The target is an HTH cro/C1-type domain-containing protein.

Target sequence: MSRTQPEDEDAGHRVRCHLDRLLAARGMTLVELSQRAGVSVVNLSVLKNDRARAVRFSTLTAVCDALGCQPGELLSVDPV

Starting antibody Fv, numbered sequentially along each chain: VH: QVQLQESGPGLVKPSQTLSLSCTVSGGSVSDGYAFWSWIRQYPGKGLEWIGYINADGIAVYNPSLKSRITISQHTSENQFSLKLNSVTVADTAVYYCARLVTGSEDGAYFDIWGQGTMVTVSS VL: QSVLTQPPSASGSPGQSVTISCTGTSSDTRFLDFVSWYQHHPGKAPKLIISEVNKRPSGVPDRFSGSKSGNTASLTVSGLQAEDEAEYYCSSMGKGGLYVFGGGTKLTVL

Co-folded model of the target and the binder:
Amino acid sequence: MSRTQPEDEDAGHRVRCHLDRLLAARGMTLVELSQRAGVSVVNLSVLKNDRARAVRFSTLTAVCDALGCQPGELLSVDPV
Amino acid sequence: QVQLQESGPGLVKPSQTLSLSCTVSGGSVSDGYAFWSWIRQYPGKGLEWIGYINADGIAVYNPSLKSRITISQHTSENQFSLKLNSVTVADTAVYYCARLVTGSEDGAYFDIWGQGTMVTVSS
Amino acid sequence: QSVLTQPPSASGSPGQSVTISCTGTSSDTRFLDFVSWYQHHPGKAPKLIISEVNKRPSGVPDRFSGSKSGNTASLTVSGLQAEDEAEYYCSSMGKGGLYVFGGGTKLTVL
Repeated sequence: MSRTQPEDEDAGHRVRCHLDRLLAARGMTLVELSQRAGVSVVNLSVLKNDRARAVRFSTLTAVCDALGCQPGELLSVDPV
Repeated sequence: QVQLQESGPGLVKPSQTLSLSCTVSGGSVSDGYAFWSWIRQYPGKGLEWIGYINADGIAVYNPSLKSRITISQHTSENQFSLKLNSVTVADTAVYYCARLVTGSEDGAYFDIWGQGTMVTVSS
Repeated sequence: QSVLTQPPSASGSPGQSVTISCTGTSSDTRFLDFVSWYQHHPGKAPKLIISEVNKRPSGVPDRFSGSKSGNTASLTVSGLQAEDEAEYYCSSMGKGGLYVFGGGTKLTVL
């Protein structure tokens, strides 16, 4: 066992978040996005680092509204 | 089995800077799932959150203390630190370091705490 | 600006149930969805007892339970034991990532 049994979330998905790019393009910090979207900065950090197991549609909506983007700009799926 | 241990001087003179370190063992201060936090308890009072930081340099500070706080990571020592400038007797407290994580319902909470270190501000 | 208010004290006899309230004020309608509870025995590290309203970490006895209704979260300790005598804090994260503790409740076992 090369690591202490990877959590199922790491093995179960190839979803990637492009929040870094979107924030940089807008000159916006993660803390500022947190304030605008009403989503905790801790949860945004987990999403930004591709560590989220799930995202609520209400969270997805709030983040996309604050960034002025569509979900497909925020998230993608890596090829197998 | 992540453990946290505070270290630093137990006595600081008024107007000086309080400097504390927290050593992370059994885990990494660069963990992408965690924020590293400081909390204190004034004698006979409740808990007060001071601030937290993560590996990306995202830091949030209690607004009542923000002008005097610096929290930093020290990756090579697997530590994070608190500096609190211009201390007074009101800063006498037990200081805890703690790990802030999220749950599946978007809640954030401190799942691991250090044992605490008493800091007295006195002449 | 988010606030959590707790009674300063609570008490019960061994074997009874005690409920500690935590009343929240916040513009965030989900503020109480995030409530956690900590147990603090003097001289020891605080310990997480309940996360996200009603989730019990591994190793916490099932006689500790959490709930919420309206603007109030509650910690219930059933089958009260002497070692349950401690300070109890509710907490949550508000807007902007500002963490908030309630004022704490000293639970006395009679």

All structures and changes in binding described here are predictions, not measurements.

## Round 1: Four positions

Heavy-chain Ile58Glu, Leu100Ile and Thr102Ile, with light-chain Arg30Phe, underperform the starting design in silico, so it remains the reference. Ile58 packs against target Leu30 and Thr102 against target Val42. Putting a charge beside Leu30 may be costly, but the variant has no reliable pose to show which mutation matters.

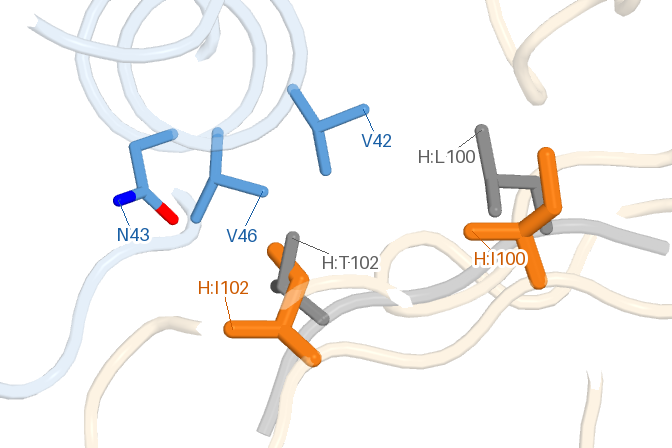
Heavy-chain Thr102Ile and Leu100Ile near target Val42, Asn43 and Val46, with old side chains gray, new ones orange and target residues blue. Each close-up shows one of several predicted models, with close polar atoms joined by dashes; the discussion ignores those that don't recur across predictions.

## Round 2: Both chains

Predicted binding is weaker with heavy-chain Tyr52Lys and Glu105Gln plus light-chain Arg30Ser and Met93Leu. In the reference, Tyr52 rests on target Val41 and Val42, and Glu105 forms a salt bridge with target Arg56. Lysine seems a poor partner for two valines, though the variant's placement is too uncertain to confirm this.

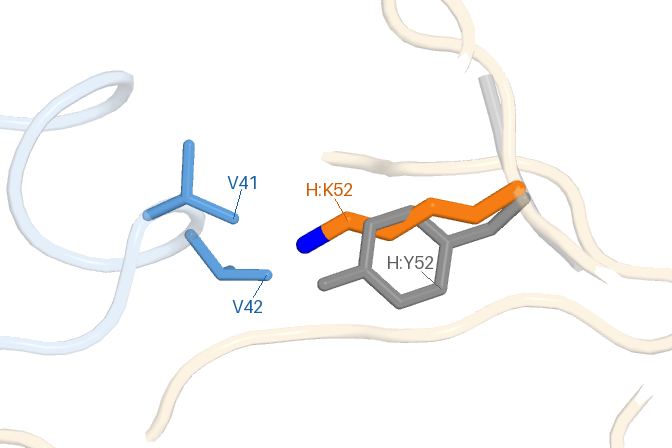
Heavy-chain Tyr52Lys, overlaid on the reference pose, beside target Val41 and Val42.

## Round 3: CDR-H1 and CDR-H2

The heavy-chain combination Tyr33Asp, Phe35Tyr and Asp56Ala is predicted to bind worse. Tyr33 ordinarily lies against target Arg51, and Phe35 against Val42 and Ser45. Alanine cannot reproduce Asp56's salt bridge to target Lys48 or its hydrogen bond to Asn49. No dependable pose emerges, so the cause stays open.

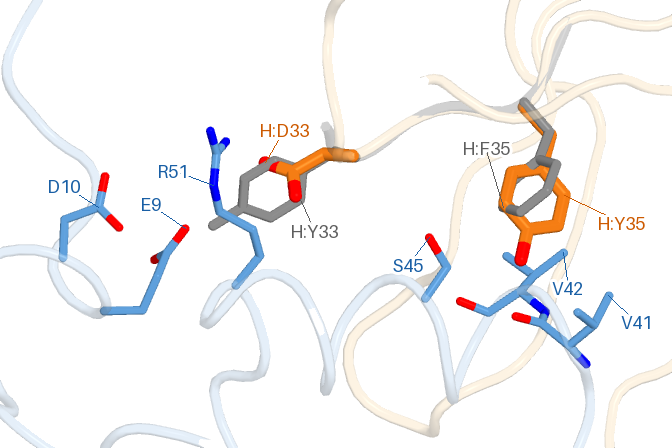
Heavy-chain Phe35Tyr and Tyr33Asp, overlaid on the reference pose, with target Val42, Ser45 and Arg51.

## Round 4: Heavy-chain 33

Heavy-chain Tyr33Glu leaves predicted affinity about the same and is not kept. Where tyrosine packs on target Arg51, glutamate packs and forms salt bridges with both Arg3 and Arg51. Exposed charge pairs compete with water, which may be why they add nothing here.

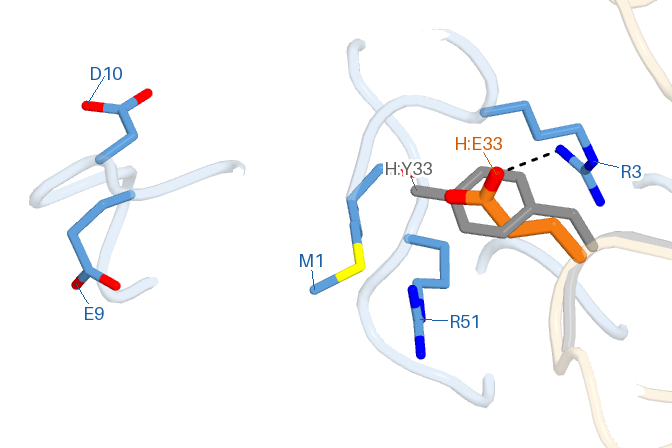
Heavy-chain Tyr33Glu with target Arg3 and Arg51.

## Round 5: The CDR3 loops

Heavy-chain Thr102Ala with light-chain Lys95Arg outperforms the reference in silico and replaces it. The smaller Ala102 keeps the contact with target Val42 and adds Asn43. Lys95 had no consistent partner, whereas Arg95 packs on target Gln35 and hydrogen bonds to its backbone, a natural role for a guanidinium group. Heavy-chain Asp106 also trades its salt bridge with target Arg56 for contacts with Val39 and the Ser40 backbone. Either mutation could be responsible for the gain.

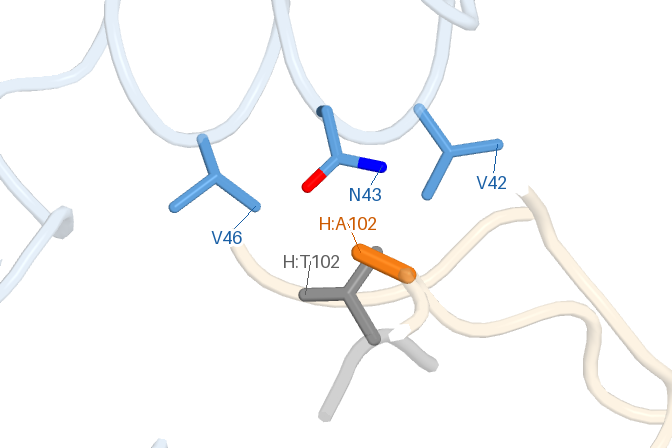
Heavy-chain Thr102Ala with target Val42, Asn43 and Val46.

## Round 6: Two larger side chains

With heavy-chain Val101Ile and light-chain Gly96Arg, predicted binding is essentially unchanged, and the reference stands. Val101 only grazes target Val42, and Gly96 grazes Val31 and Gln35. The pose shifts, exchanging some contacts elsewhere, but neither replacement finds a lasting partner.

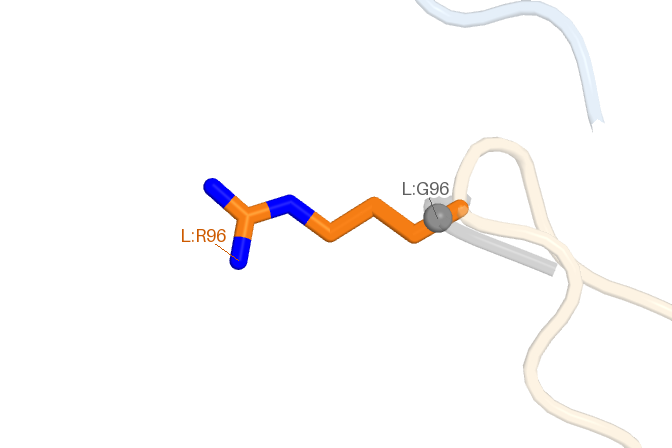
Light-chain Gly96Arg, with the old binder overlaid on the new pose and no target residue near enough to draw.

## Round 7: Two aspartates and more

Predicted affinity is far lower for heavy-chain Asp56Gln, Ile58Leu and Asp106Ile with light-chain Gly96Ser. Glutamine lacks the charge that pairs Asp56 with target Lys48, and isoleucine's side chain cannot make Asp106's hydrogen bonds to target Ser40 and Asn43. These losses are plausible causes, but the variant cannot be placed with confidence.

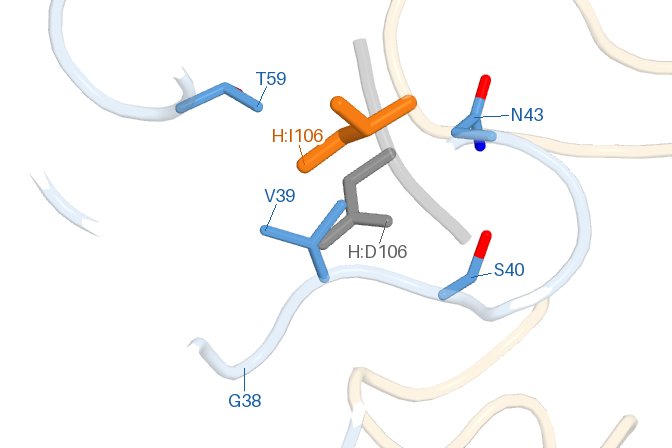
Heavy-chain Asp106Ile with target Val39, Ser40 and Asn43.

## Round 8: Prolines and conservative swaps

Heavy-chain Asp31Glu, Val101Pro and Asp106Asn, together with light-chain Arg30Pro, are predicted to bind worse. Asn106 retains a hydrogen bond to target Asn43 but gives up Val39 and Ser40, while the other three positions make little contact before or after. In the shifted pose, heavy-chain Gly107 also loses target Asn43 and Ala108 loses Val42, suggesting that CDR-H3 sits less well.

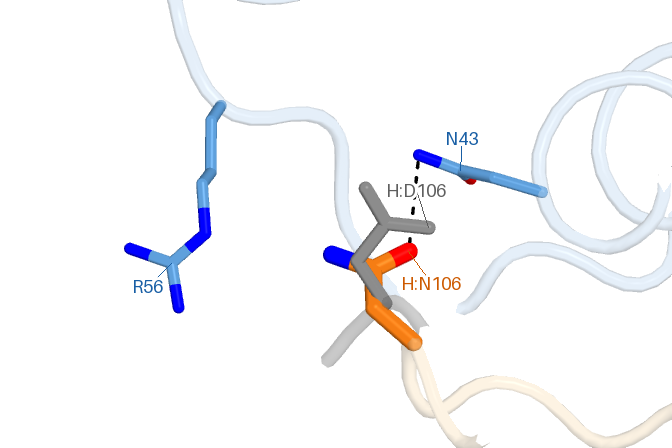
Heavy-chain Asp106Asn near target Asn43 and Arg56, with the old binder overlaid on the new pose.

## Round 9: Around the target valines

The heavy-chain set Phe35Leu, Tyr52His and Ala108Val underperforms by a wide margin in silico. Phe35 and Ala108 both pack on target Val42, and Tyr52 on Val41. Shrinking two side chains and enlarging a third probably spoils the fit to this helix, although there is no trustworthy pose to check.

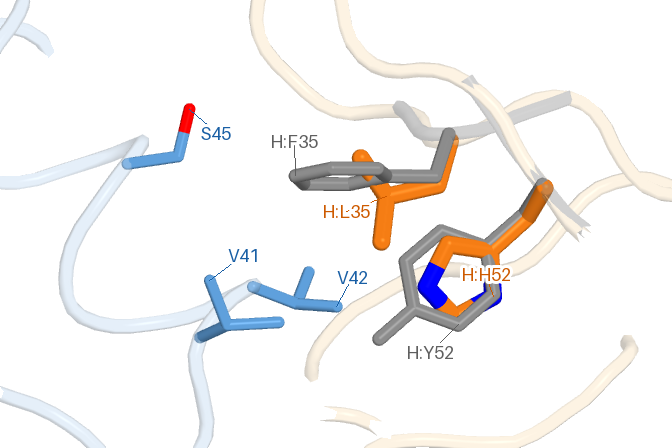
Heavy-chain Phe35Leu and Tyr52His, overlaid on the reference pose, with target Val41, Val42 and Ser45.

## Round 10: Heavy-chain 35

On its own, heavy-chain Phe35Tyr lowers predicted affinity. The ring still packs on target Val42 and Ser45, and the new hydroxyl hydrogen bonds to Ser45. However, heavy-chain Asn54 loses its own bond to that serine, and Asp106 loses target Val39. Despite some gains at target Arg51 and Arg56, the hydroxyl seems to displace an interaction rather than add one.

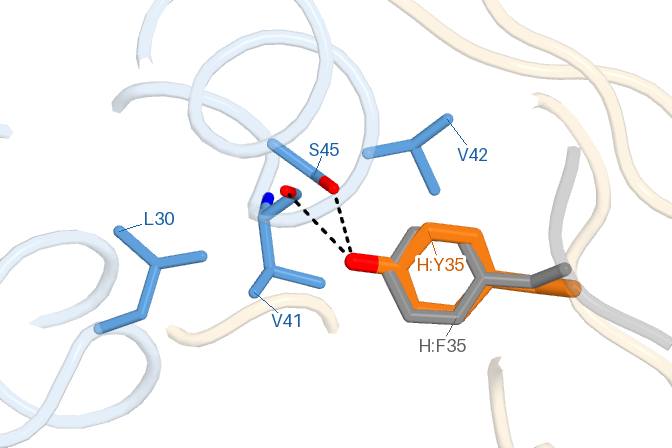
Heavy-chain Phe35Tyr with target Val41, Val42 and Ser45.

## Round 11: CDR-H2 and CDR-H3

Predicted binding is much weaker with heavy-chain Asn54Asp, Ile58Phe and Gly103Asp. In the reference, Asn54 hydrogen bonds to target Ser45, Ile58 packs on Leu30, and Gly103 skims Asn43. The added charge or bulk may not fit, but without a credible pose the effects cannot be separated.

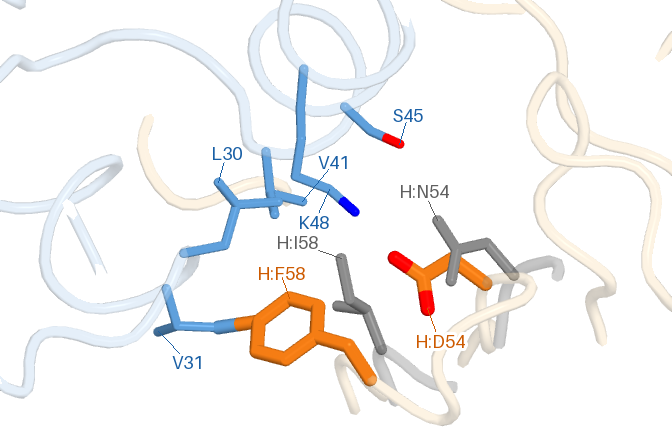
Heavy-chain Ile58Phe and Asn54Asp with target Leu30, Ser45 and Lys48.

## Round 12: CDR-H1 and two glycines

A variant carrying heavy-chain Tyr33Glu, Phe35Leu, Gly103Ser and Gly107Arg is predicted to bind far worse, and its pose is unresolved. Tyr33Glu was neutral in an earlier background, so suspicion falls more on the others. Leucine removes the ring that covers target Val42 and Ser45, and arginine may crowd the spot where Gly107's backbone bonds to target Asn43.

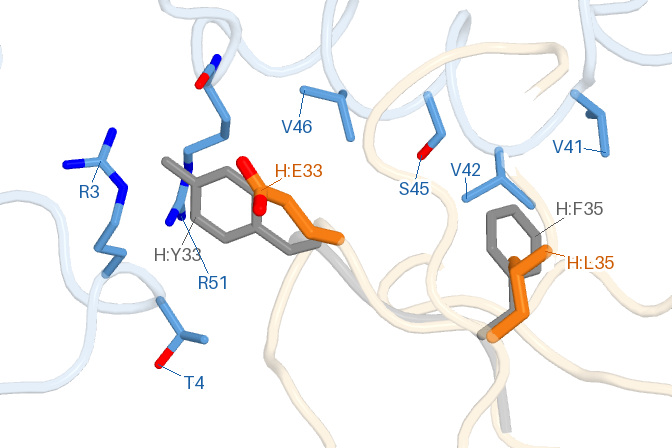
Heavy-chain Tyr33Glu and Phe35Leu, overlaid on the reference pose, with target Arg3, Val42, Ser45 and Arg51.

## Round 13: Heavy-chain 106

Heavy-chain Asp106Lys underperforms the reference in silico. Aspartate packs on target Val39 and hydrogen bonds to Ser40 and Asn43, whereas lysine merely brushes Asn43. Losing that foothold probably explains the drop, and a positive charge near target Arg56 may add to it.

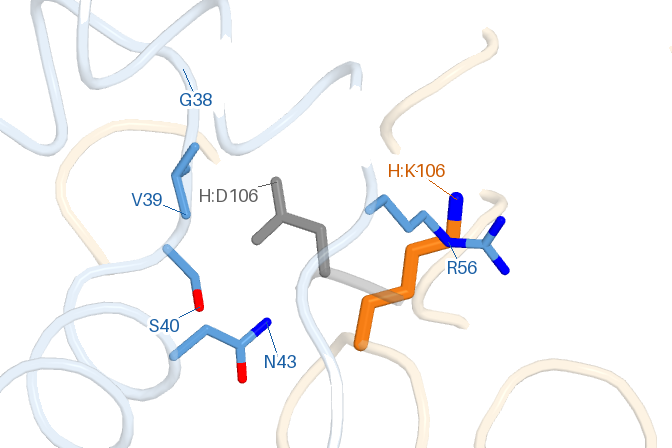
Heavy-chain Asp106Lys with target Val39, Ser40, Asn43 and Arg56.

## Round 14: Light-chain 93

Light-chain Met93Glu raises predicted affinity and gives the new reference. Methionine only packs on target Ser40; glutamate keeps that contact and hydrogen bonds to Ser40 and the backbone of Val41. Val41 begins a helix, where free backbone NH groups suit a carboxylate. This apparently outweighs the loss of heavy-chain contacts from Tyr52 to target Val41, Asn54 to Ser45 and Asp56 to Lys48.

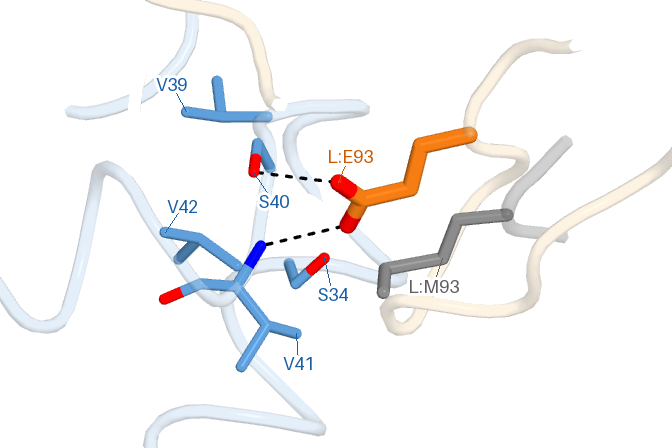
Light-chain Met93Glu with target Ser40, Val41 and Val42.

## Round 15: Heavy-chain 105

Predicted binding holds level with heavy-chain Glu105Leu, which is not adopted in this round. Glutamate's salt bridge with target Arg56 gives way to leucine packing on Ala54 and Arg56. Light-chain Asp33 now pairs with that arginine, which may compensate.

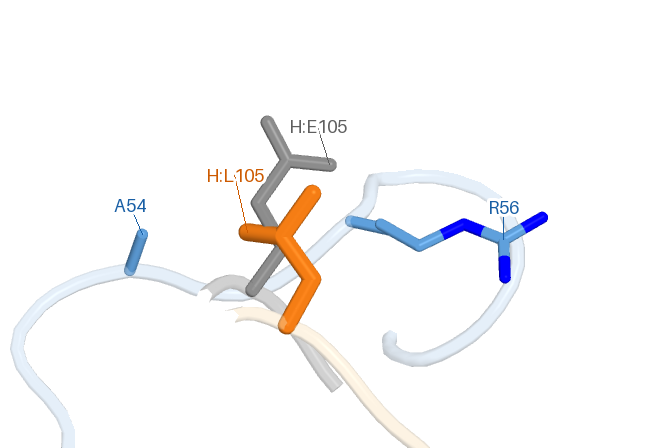
Heavy-chain Glu105Leu with target Ala54 and Arg56.

## Round 16: Position 105 in combination

Heavy-chain Gly32Ser, Ser104Glu and Glu105Leu plus light-chain Phe31Leu are predicted to bind better, and all four enter the reference. Ser104 hardly reaches target Ala54, but Glu104 forms a salt bridge with Arg53. Leu105 trades the Arg56 salt bridge for packing along target Ala54, Val55 and Arg56. Ser32 makes only faint contacts, and light-chain position 31 still has no regular partner. Since Glu105Leu alone was neutral, the Arg53 pairing is a plausible contributor, though it is not tested separately.

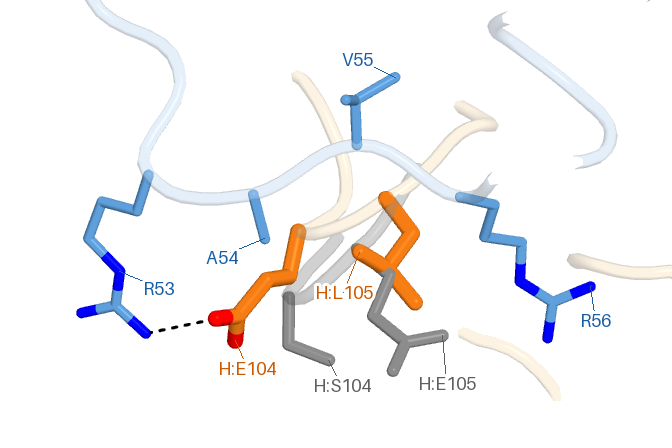
Heavy-chain Glu105Leu and Ser104Glu with target Arg53, Ala54, Val55 and Arg56.

## Round 17: Three heavy-chain loops

Predicted binding is stronger with heavy-chain Tyr33Leu, Ala59Ile and Asp106Tyr, and this variant becomes the reference. Tyr106 preserves aspartate's contact with target Val39 and its bond to the Ser40 backbone, while also packing on Ser40, Asn43 and Arg56. Leu33 keeps target Arg51 but loses Val46, position 59 stays clear of the target, and heavy-chain Ala102 loses its packing. The broad tyrosine contact is the most visible gain, but credit belongs to the set.

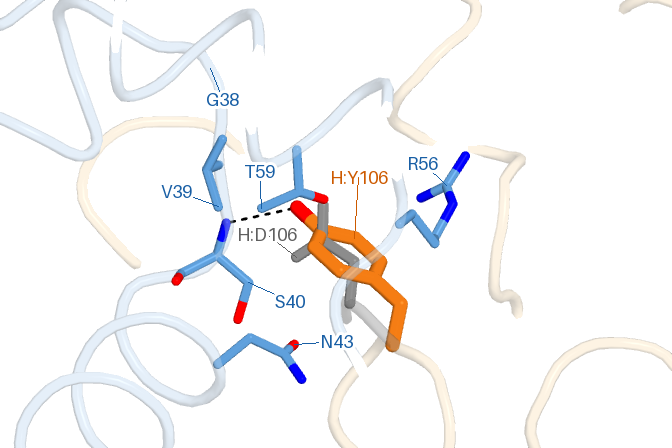
Heavy-chain Asp106Tyr with target Val39, Ser40, Asn43 and Arg56.

## The resulting design

The best design carries the mutations from rounds 5, 14, 16 and 17. It is predicted to bind far better than the start, with a confidently modelled interface.

Final sequence: VH: QVQLQESGPGLVKPSQTLSLSCTVSGGSVSDSLAFWSWIRQYPGKGLEWIGYINADGIIVYNPSLKSRITISQHTSENQFSLKLNSVTVADTAVYYCARLVAGELYGAYFDIWGQGTMVTVSS VL: QSVLTQPPSASGSPGQSVTISCTGTSSDTRLLDFVSWYQHHPGKAPKLIISEVNKRPSGVPDRFSGSKSGNTASLTVSGLQAEDEAEYYCSSEGRGGLYVFGGGTKLTVL

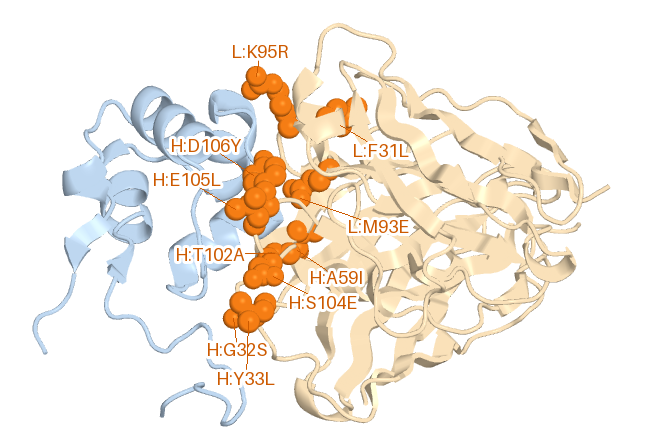
The final complex, with the target pale blue, the binder pale orange and the mutated side chains as orange spheres.

## What the predictions favor

The interface centers on target Val39 to Ser45. The predictions favor nonpolar packing around Val42, supplied by heavy-chain Phe35, Leu100 and Ala108, and a carboxylate at light-chain 93 to meet Ser40 and the start of the helix. Heavy-chain 106 does well with a side chain that holds Val39 and Ser40, with tyrosine in the best design, while Gly107's backbone bonds to target Asn43.

Around this center, light-chain Arg95 bonds to the backbone of target Gln35 and Arg36, and heavy-chain Asp56 to target Asn49. The target's arginines accept both charge pairing and packing: Arg53 pairs with heavy-chain Glu104, Arg51 rests on heavy-chain Leu33, and Arg56 meets heavy-chain Leu105 and Tyr106 along with light-chain Asp33 and Phe34.

The predictions disfavor tyrosine at heavy-chain 35 and lysine at 106. Combinations that alter heavy-chain Phe35, Tyr52, Asp56 or Ile58 also fare poorly, though individual blame is uncertain. An extra salt bridge or hydrogen bond does not by itself improve predicted binding, so each should be weighed against the contacts it displaces.